User: The target is selenoprotein M from Neoptera, possibly just one domain of it, and the binder is an antibody Fv. Where does the antibody sit?

Target: MAFKNVIFITLLCTYVAAFTNEDIVSARIESCRGCSLNRLPEVKKFIVEDVPAYDRVEVKYISGAPPELILLGTADNELERLPLSQLNREQCNELLQSKGFPKKNKKSEF

Starting design: VH: DVQLKQSGPGLVQPSQSLSITCTVSGFSLTNYAVHWVRQSPGKGLEWLGVIESDGSTNYNAAFISRLTISKDNSKSQVFFKMNSLQANDTGIYYCGRDNGFFAIGYWGQGTSVTVSS VL: DIQMTQTTSSLSASLGDRVTISCRASQDIDDDLNWYQQKPDGTVKLLIYYTSNLDSGVPSRFSGSGSGTDYSLTISNLEQEDIATYFCQQSWNYPYTFGGGTKLEIK

Structure prediction before any mutation:
Amino acid sequence: MAFKNVIFITLLCTYVAAFTNEDIVSARIESCRGCSLNRLPEVKKFIVEDVPAYDRVEVKYISGAPPELILLGTADNELERLPLSQLNREQCNELLQSKGFPKKNKKSEF
Amino acid sequence: DVQLKQSGPGLVQPSQSLSITCTVSGFSLTNYAVHWVRQSPGKGLEWLGVIESDGSTNYNAAFISRLTISKDNSKSQVFFKMNSLQANDTGIYYCGRDNGFFAIGYWGQGTSVTVSS
Amino acid sequence: DIQMTQTTSSLSASLGDRVTISCRASQDIDDDLNWYQQKPDGTVKLLIYYTSNLDSGVPSRFSGSGSGTDYSLTISNLEQEDIATYFCQQSWNYPYTFGGGTKLEIK
């Protein structure tokens, strides 16, 4: 009867060990240039107009790829891959900021 | 310090091939796409194609039968080859780095190409 | 192919003037419109991408606007260094076509 509680605690420990925001060093946005991205104007505006205001965020264009946010660790390893297709522009910004990427004011860059 | 330096001017006889090397510095070809554009008196600026950071290519359909764009990431070089040149292919050929946002942010100095007829 | 039209091929203006250069697309390009400056020596520079975003280091006297099929580049307080040819380009669909250019001269 005590065995159930021990097993449950062990399973919780394995879930907690994935990573934390402190492990996230950089991010990458992957997308196609035209196809599915042109059908997602909110996500396209996020990539083109908002992403430049973030440090440590790069964009790579991959033929046929849906828009995704990839969180990267210290060895440039993929920690998480998050779809953007269902998000609006505000939600894309909120997601990126929730992962430890502050948005800079474009005016303060100059 | 982003730079794209192109091989020197080319004299090409009709039906021959044009080869241009774009040597890049200040960025990695694994992170940025490179476009090719030409400028001619008859047609102005024409987009010819792009090689993406992953090595995939897209060509202007008018050129796809005779144009090959390739690269060597370790040498920081992009290669442009166009076959079967004719007099109307005379112009200035540019390579340029994508700014990451669907525009050509940095341009090479251009390669003047003359096709004698 | 999407055709880009700059109906004004040449434009003459005075120093300090406000100049507007127009560009029209043959179809809706959803703000995927860039502006380039080509100096007389042939060097090309990006000014504006995605209709209205200034590229890094571009003077604030340059601005872009428009939507749908109709776009414009505005140069306020025209300076001698602005003598150039200005090209629009759409980046909505391949091939990424250019306008015919507008040559700006200062009288």

Model: The site spans a helical face from N38 to P52, a strand from E58 to I62, and a loop carrying R33. Every structure and binding effect described here comes from a prediction, not from an experiment. Numbering runs sequentially along each chain rather than following an antibody scheme.

User: With the starting design as the current lead, what does light-chain Y to L at position 50 do?

Model: The calculation strongly disfavors it. In CDR-L2, Y50 lies against the target's K45, V48 and E49. With leucine, no reliable pose emerges, so there are no new contacts to inspect. The broad ring may cover this helix in a way a branched side chain cannot.

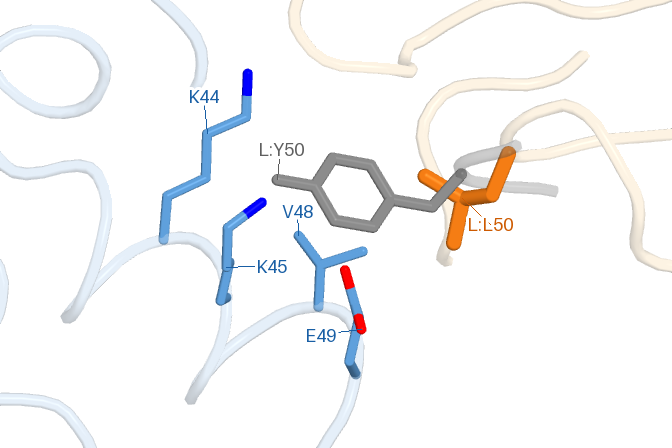
Light-chain Y to L at position 50, with the old side chain gray, the new one orange, and target K44, K45, V48 and E49 blue. Here and below, any dashes link polar atoms that lie close in one sampled model; some don't hold up in repeat predictions, and the text doesn't count them.

User: And light-chain D to N at position 31?

Model: This mutation is neutral, so the lead stays. The CDR-L1 aspartate forms a salt bridge with target K45, while uncharged asparagine makes no lasting contact. That bridge appears dispensable.

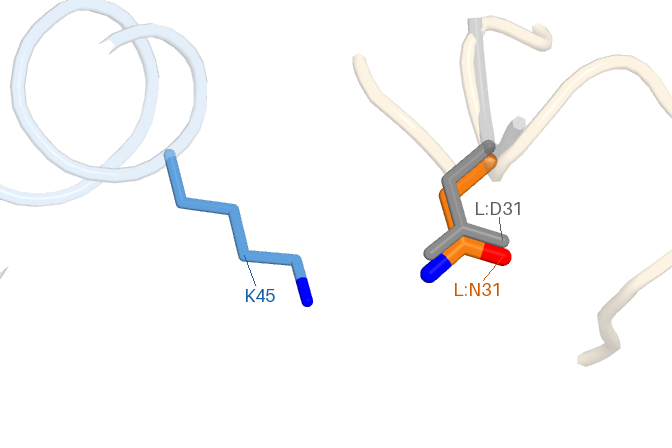
Light-chain D to N at position 31, with target K45.

User: What about heavy-chain F to G at position 102?

Model: It is heavily disfavored. From CDR-H3, F102 rests against the target's R33, L37, K44 and Y61. Glycine removes the side chain, and the antibody can no longer be placed with confidence. Lost packing and a looser loop could both contribute.

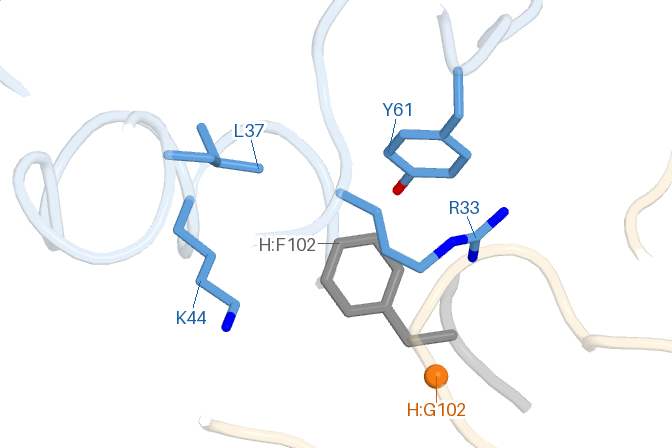
Heavy-chain F to G at position 102, with target R33, L37, K44 and Y61.

User: How does light-chain Y to M at position 50 fare?

Model: This mutant is strongly disfavored, and its pose is uncertain. Methionine is hydrophobic and flexible, but apparently cannot replace the flat ring against target K45, V48 and E49.

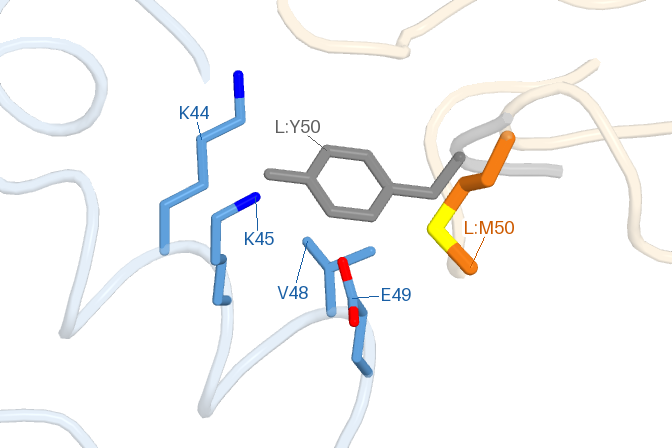
Light-chain Y to M at position 50, with target K44, K45, V48 and E49.

User: What happens with light-chain W to R at position 92?

Model: The calculation has no real preference, and tryptophan stays. In CDR-L3, W92 touches target N38 and makes a backbone hydrogen bond to it. Arginine keeps the packing, loses the bond and brings a positive charge near target K44. Heavy-chain F102 also gains contact with target V48, which may offset those costs.

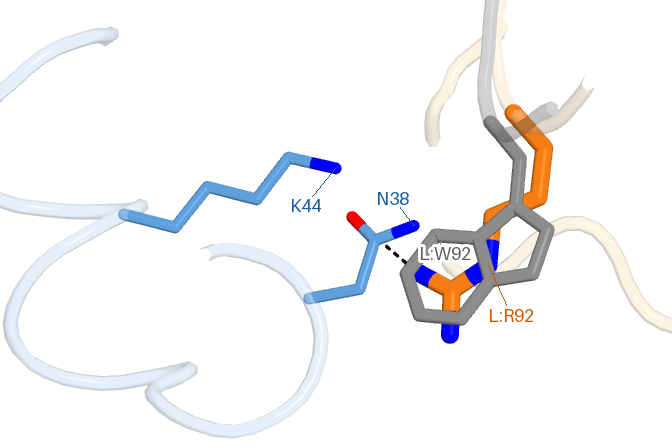
Light-chain W to R at position 92, with target N38 and K44.

User: And light-chain Y to G at position 94?

Model: It is disfavored. This CDR-L3 tyrosine only grazes target R33, and glycine has no stable contact. So small a difference does not explain the result, though the ring might support the loop's shape.

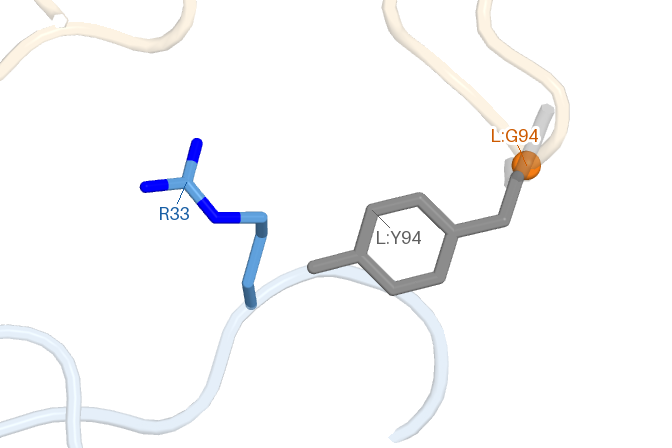
Light-chain Y to G at position 94, with target R33.

User: What does heavy-chain G to R at position 100 do?

Model: The calculation favors it, making this mutant the current lead. The CDR-H3 glycine offers only a backbone hydrogen bond to target Y61. Arginine keeps that bond and lays its long side chain against E58 and V59, while heavy-chain F102 picks up target V48. Wider coverage of the strand probably helps.

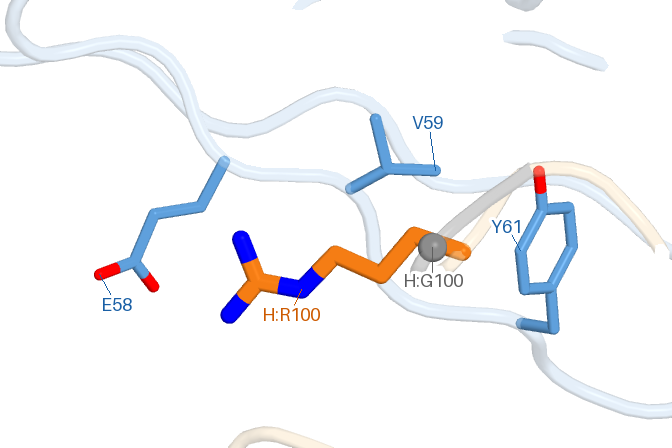
Heavy-chain G to R at position 100, with target E58, V59 and Y61.

User: What about heavy-chain R to E at position 100?

Model: Against the new lead, it is disfavored. Glutamate retains the contact with target V59 and the backbone bond to Y61, but no longer touches E58. Repulsion between the two acids is a plausible cause.

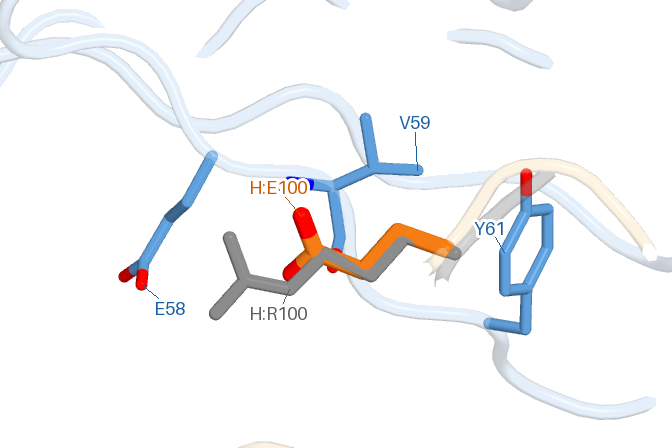
Heavy-chain R to E at position 100, with target E58, V59 and Y61.

User: How does heavy-chain F to L at position 102 fare?

Model: It is favored, and joins R100 in the current lead. Leucine keeps contact with target R33, V48 and Y61 while giving up L37 and K44. Elsewhere, heavy-chain F101 reaches target V51, light-chain N53 settles against target E49, and heavy-chain E52 loses its packing with target R33. A smaller hydrophobic side chain may let its neighbors seat better.

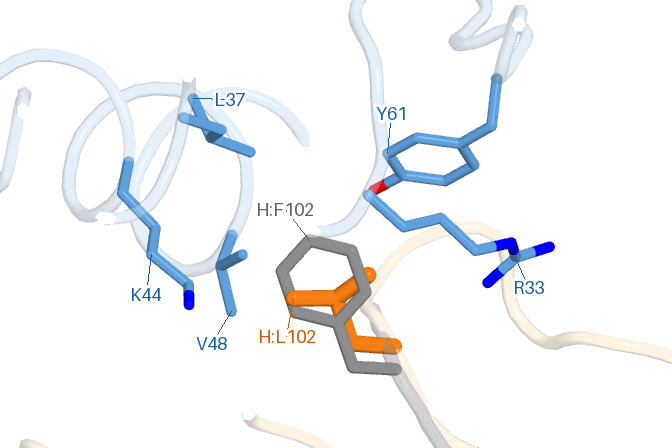
Heavy-chain F to L at position 102, with target R33, L37, K44, V48 and Y61.

User: And heavy-chain R to N at position 100?

Model: The two come out about level, so arginine remains. In the current lead, R100 lies against target E58 and forms a salt bridge with it. Asparagine instead touches V59 and hydrogen bonds to its backbone, while the bond to Y61 persists. These seem to be comparable ways of holding the strand.

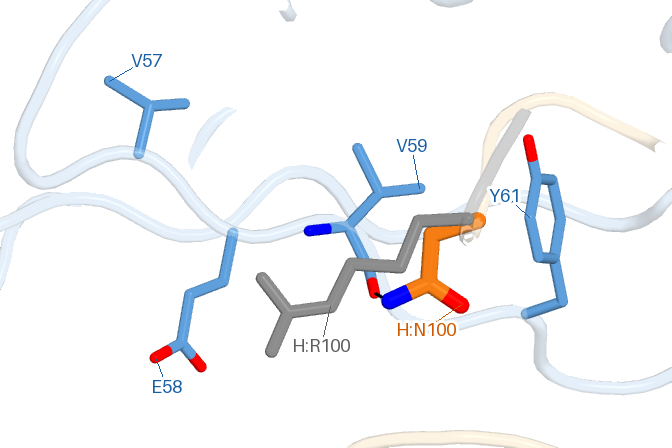
Heavy-chain R to N at position 100, with target V57, E58, V59 and Y61.

User: What about two heavy-chain mutations together, T to D at position 30 and F to M at position 101?

Model: The pair is favored by the calculation, and both enter the current lead. In CDR-H1, T30 makes a backbone hydrogen bond to target K60, which aspartate merely brushes. In CDR-H3, methionine keeps phenylalanine's hydrophobic contacts with target V48 and P52 but drops V51. These contacts do not explain the gain, and neither mutation can be credited alone.

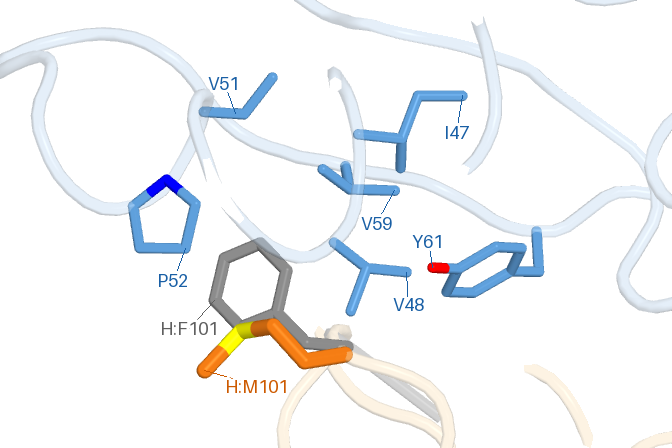
Heavy-chain F to M at position 101, with target residues including V48, V51 and P52.

User: What does heavy-chain D to E at position 98 do?

Model: The calculation disfavors it by a wide margin. Either acid at this CDR-H3 position forms a salt bridge with target R33. With glutamate, light-chain Y94 gains a hydrogen bond to R33, but heavy-chain L102 loses target V48. The extra methylene may preserve the charge pair at the expense of nearby packing.

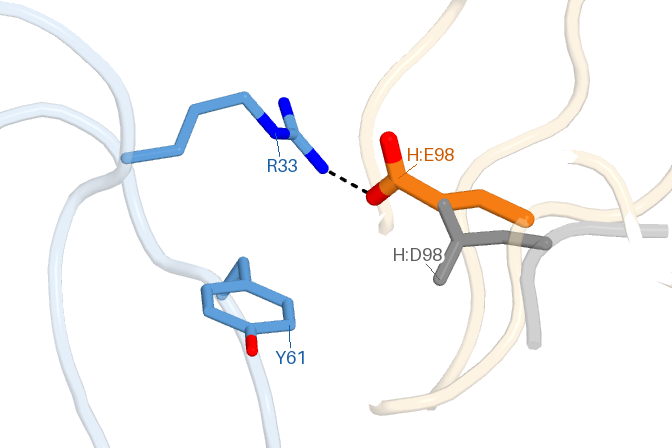
Heavy-chain D to E at position 98, with target R33 and Y61.

User: And light-chain Y to N at position 50?

Model: This mutant is disfavored. Asparagine still touches target V48 and hydrogen bonds to E49, but lacks tyrosine's packing against K45 and E49. Light-chain D30 and D31 gain salt bridges to target K44 and K45, respectively, which apparently do not make up for the ring.

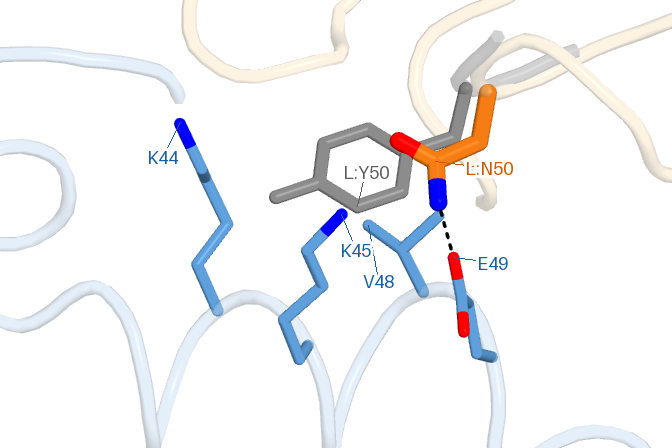
Light-chain Y to N at position 50, with target K44, K45, V48 and E49.

User: How does heavy-chain L to Y at position 102 fare?

Model: The calculation disfavors it. Tyrosine adds target K44 to leucine's contacts with R33, V48 and Y61, while heavy-chain R100 loses its packing against target E58. The larger, more polar side chain probably fits this space less comfortably.

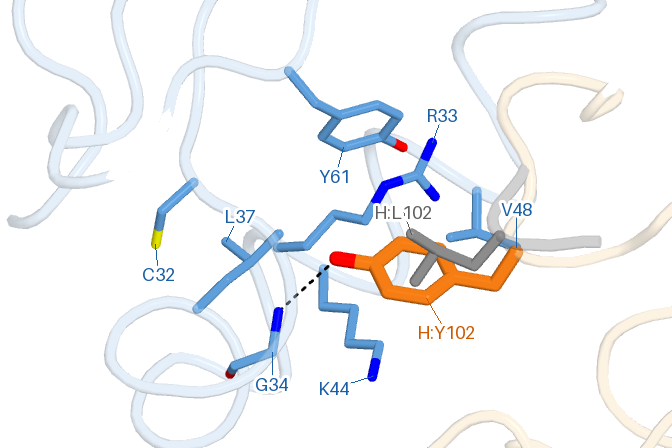
Heavy-chain L to Y at position 102, with target residues including R33, K44, V48 and Y61.

User: What about heavy-chain L to W at position 102?

Model: Tryptophan is strongly disfavored. It keeps leucine's partners, also reaches target L37, K44 and I47, and hydrogen bonds to the backbone of R33. Touching more residues need not mean fitting better, and its bulk may strain the interface.

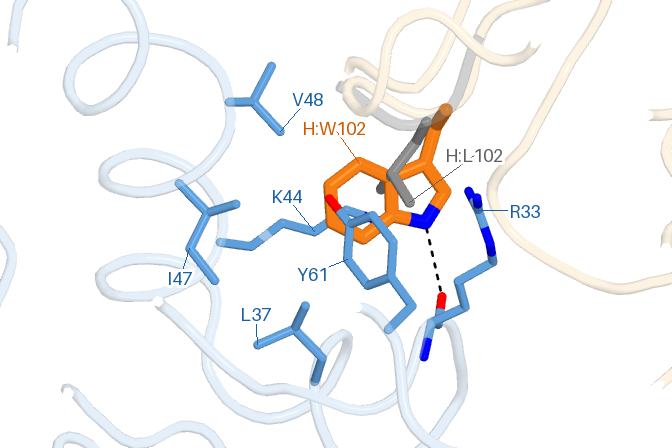
Heavy-chain L to W at position 102, with target R33, L37, K44, I47, V48 and Y61.

User: And light-chain D to G at position 30?

Model: It is neither favored nor disfavored, and the lead stands. This CDR-L1 aspartate only skims target P41, and glycine has no persistent contact, so there seems little to lose.

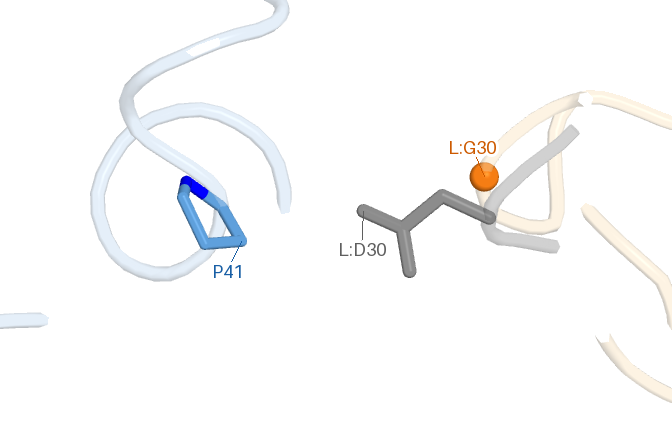
Light-chain D to G at position 30, with target P41.

User: What happens with light-chain S to G at position 52?

Model: The calculation is essentially indifferent, so serine stays. Its faint contact from CDR-L2 to target E49 disappears, as does the packing of heavy-chain R100 against target E58. Neither looks decisive here.

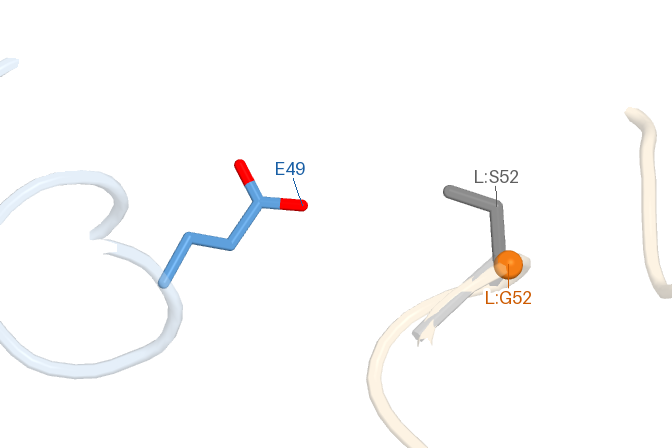
Light-chain S to G at position 52, with target E49.

User: What about heavy-chain L to I at position 102 together with light-chain Y to F at position 94?

Model: The combination is strongly disfavored. Isoleucine keeps target V48 but loses R33 and Y61, while phenylalanine leans on R33, which tyrosine hardly reaches. The pose shifts, and heavy-chain R100 loses its hold on target E58 and Y61. Heavy-chain S53 now touches target K60 and hydrogen bonds to the Y61 backbone, and heavy-chain D54 bonds to the backbone of target S63. Isoleucine's branching close to the backbone might disturb CDR-H3, but the two mutations' effects cannot be separated.

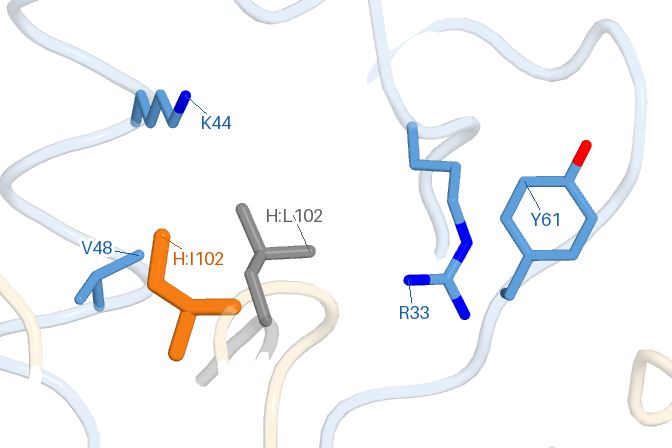
Heavy-chain L to I at position 102, with target R33, K44, V48 and Y61.

User: Which design comes out best overall?

Model: It is the one with four heavy-chain mutations: T to D at position 30, G to R at position 100, F to M at position 101 and F to L at position 102. The calculation strongly favors it over the start, and its interface is predicted with confidence.

Final design: VH: DVQLKQSGPGLVQPSQSLSITCTVSGFSLDNYAVHWVRQSPGKGLEWLGVIESDGSTNYNAAFISRLTISKDNSKSQVFFKMNSLQANDTGIYYCGRDNRMLAIGYWGQGTSVTVSS VL: DIQMTQTTSSLSASLGDRVTISCRASQDIDDDLNWYQQKPDGTVKLLIYYTSNLDSGVPSRFSGSGSGTDYSLTISNLEQEDIATYFCQQSWNYPYTFGGGTKLEIK

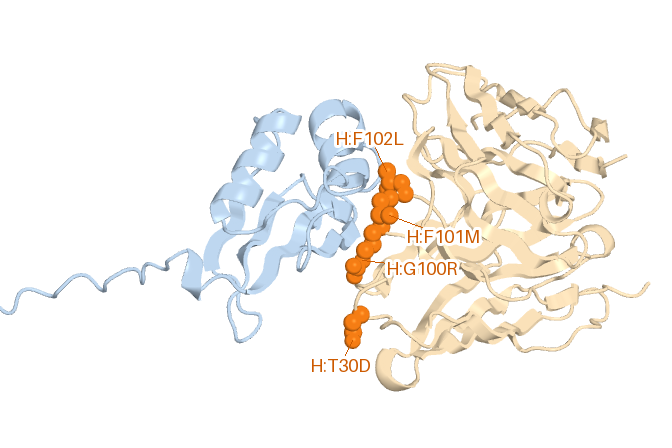
The whole final complex, with the target pale blue, the binder pale orange, and side chains that differ from the start as orange spheres.

User: So what does this target want from a binder?

Model: The predictions favor a CDR-H3 that engages the target's loop, strand and helix together. Heavy-chain D98 pairs with target R33, as does heavy-chain E52. Heavy-chain position 100 does best with arginine or asparagine, adding polar interactions along the strand to its backbone bond with target Y61. Heavy-chain M101 supplies hydrophobic cover for target V48 and P52, though it is assessed only alongside heavy-chain D30. At heavy-chain position 102, medium-sized leucine is preferred against target R33, V48 and Y61.

On the helix, the predictions favor keeping the aromatic light-chain Y50 across target K45, V48 and E49. Light-chain D32, Y49 and N53 also meet target K44, V48 and E49, respectively, although no mutant probes them. Light-chain positions 30, 31, 52 and 92 tolerate the substitutions tried.

The changes they weigh against are leucine, methionine or asparagine at light-chain 50, glycine at light-chain 94, glutamate at heavy-chain 98 or 100, and either glycine or a bulky ring at heavy-chain 102. For predicted binding at this site, a side chain's fit seems to matter more than how many residues it touches.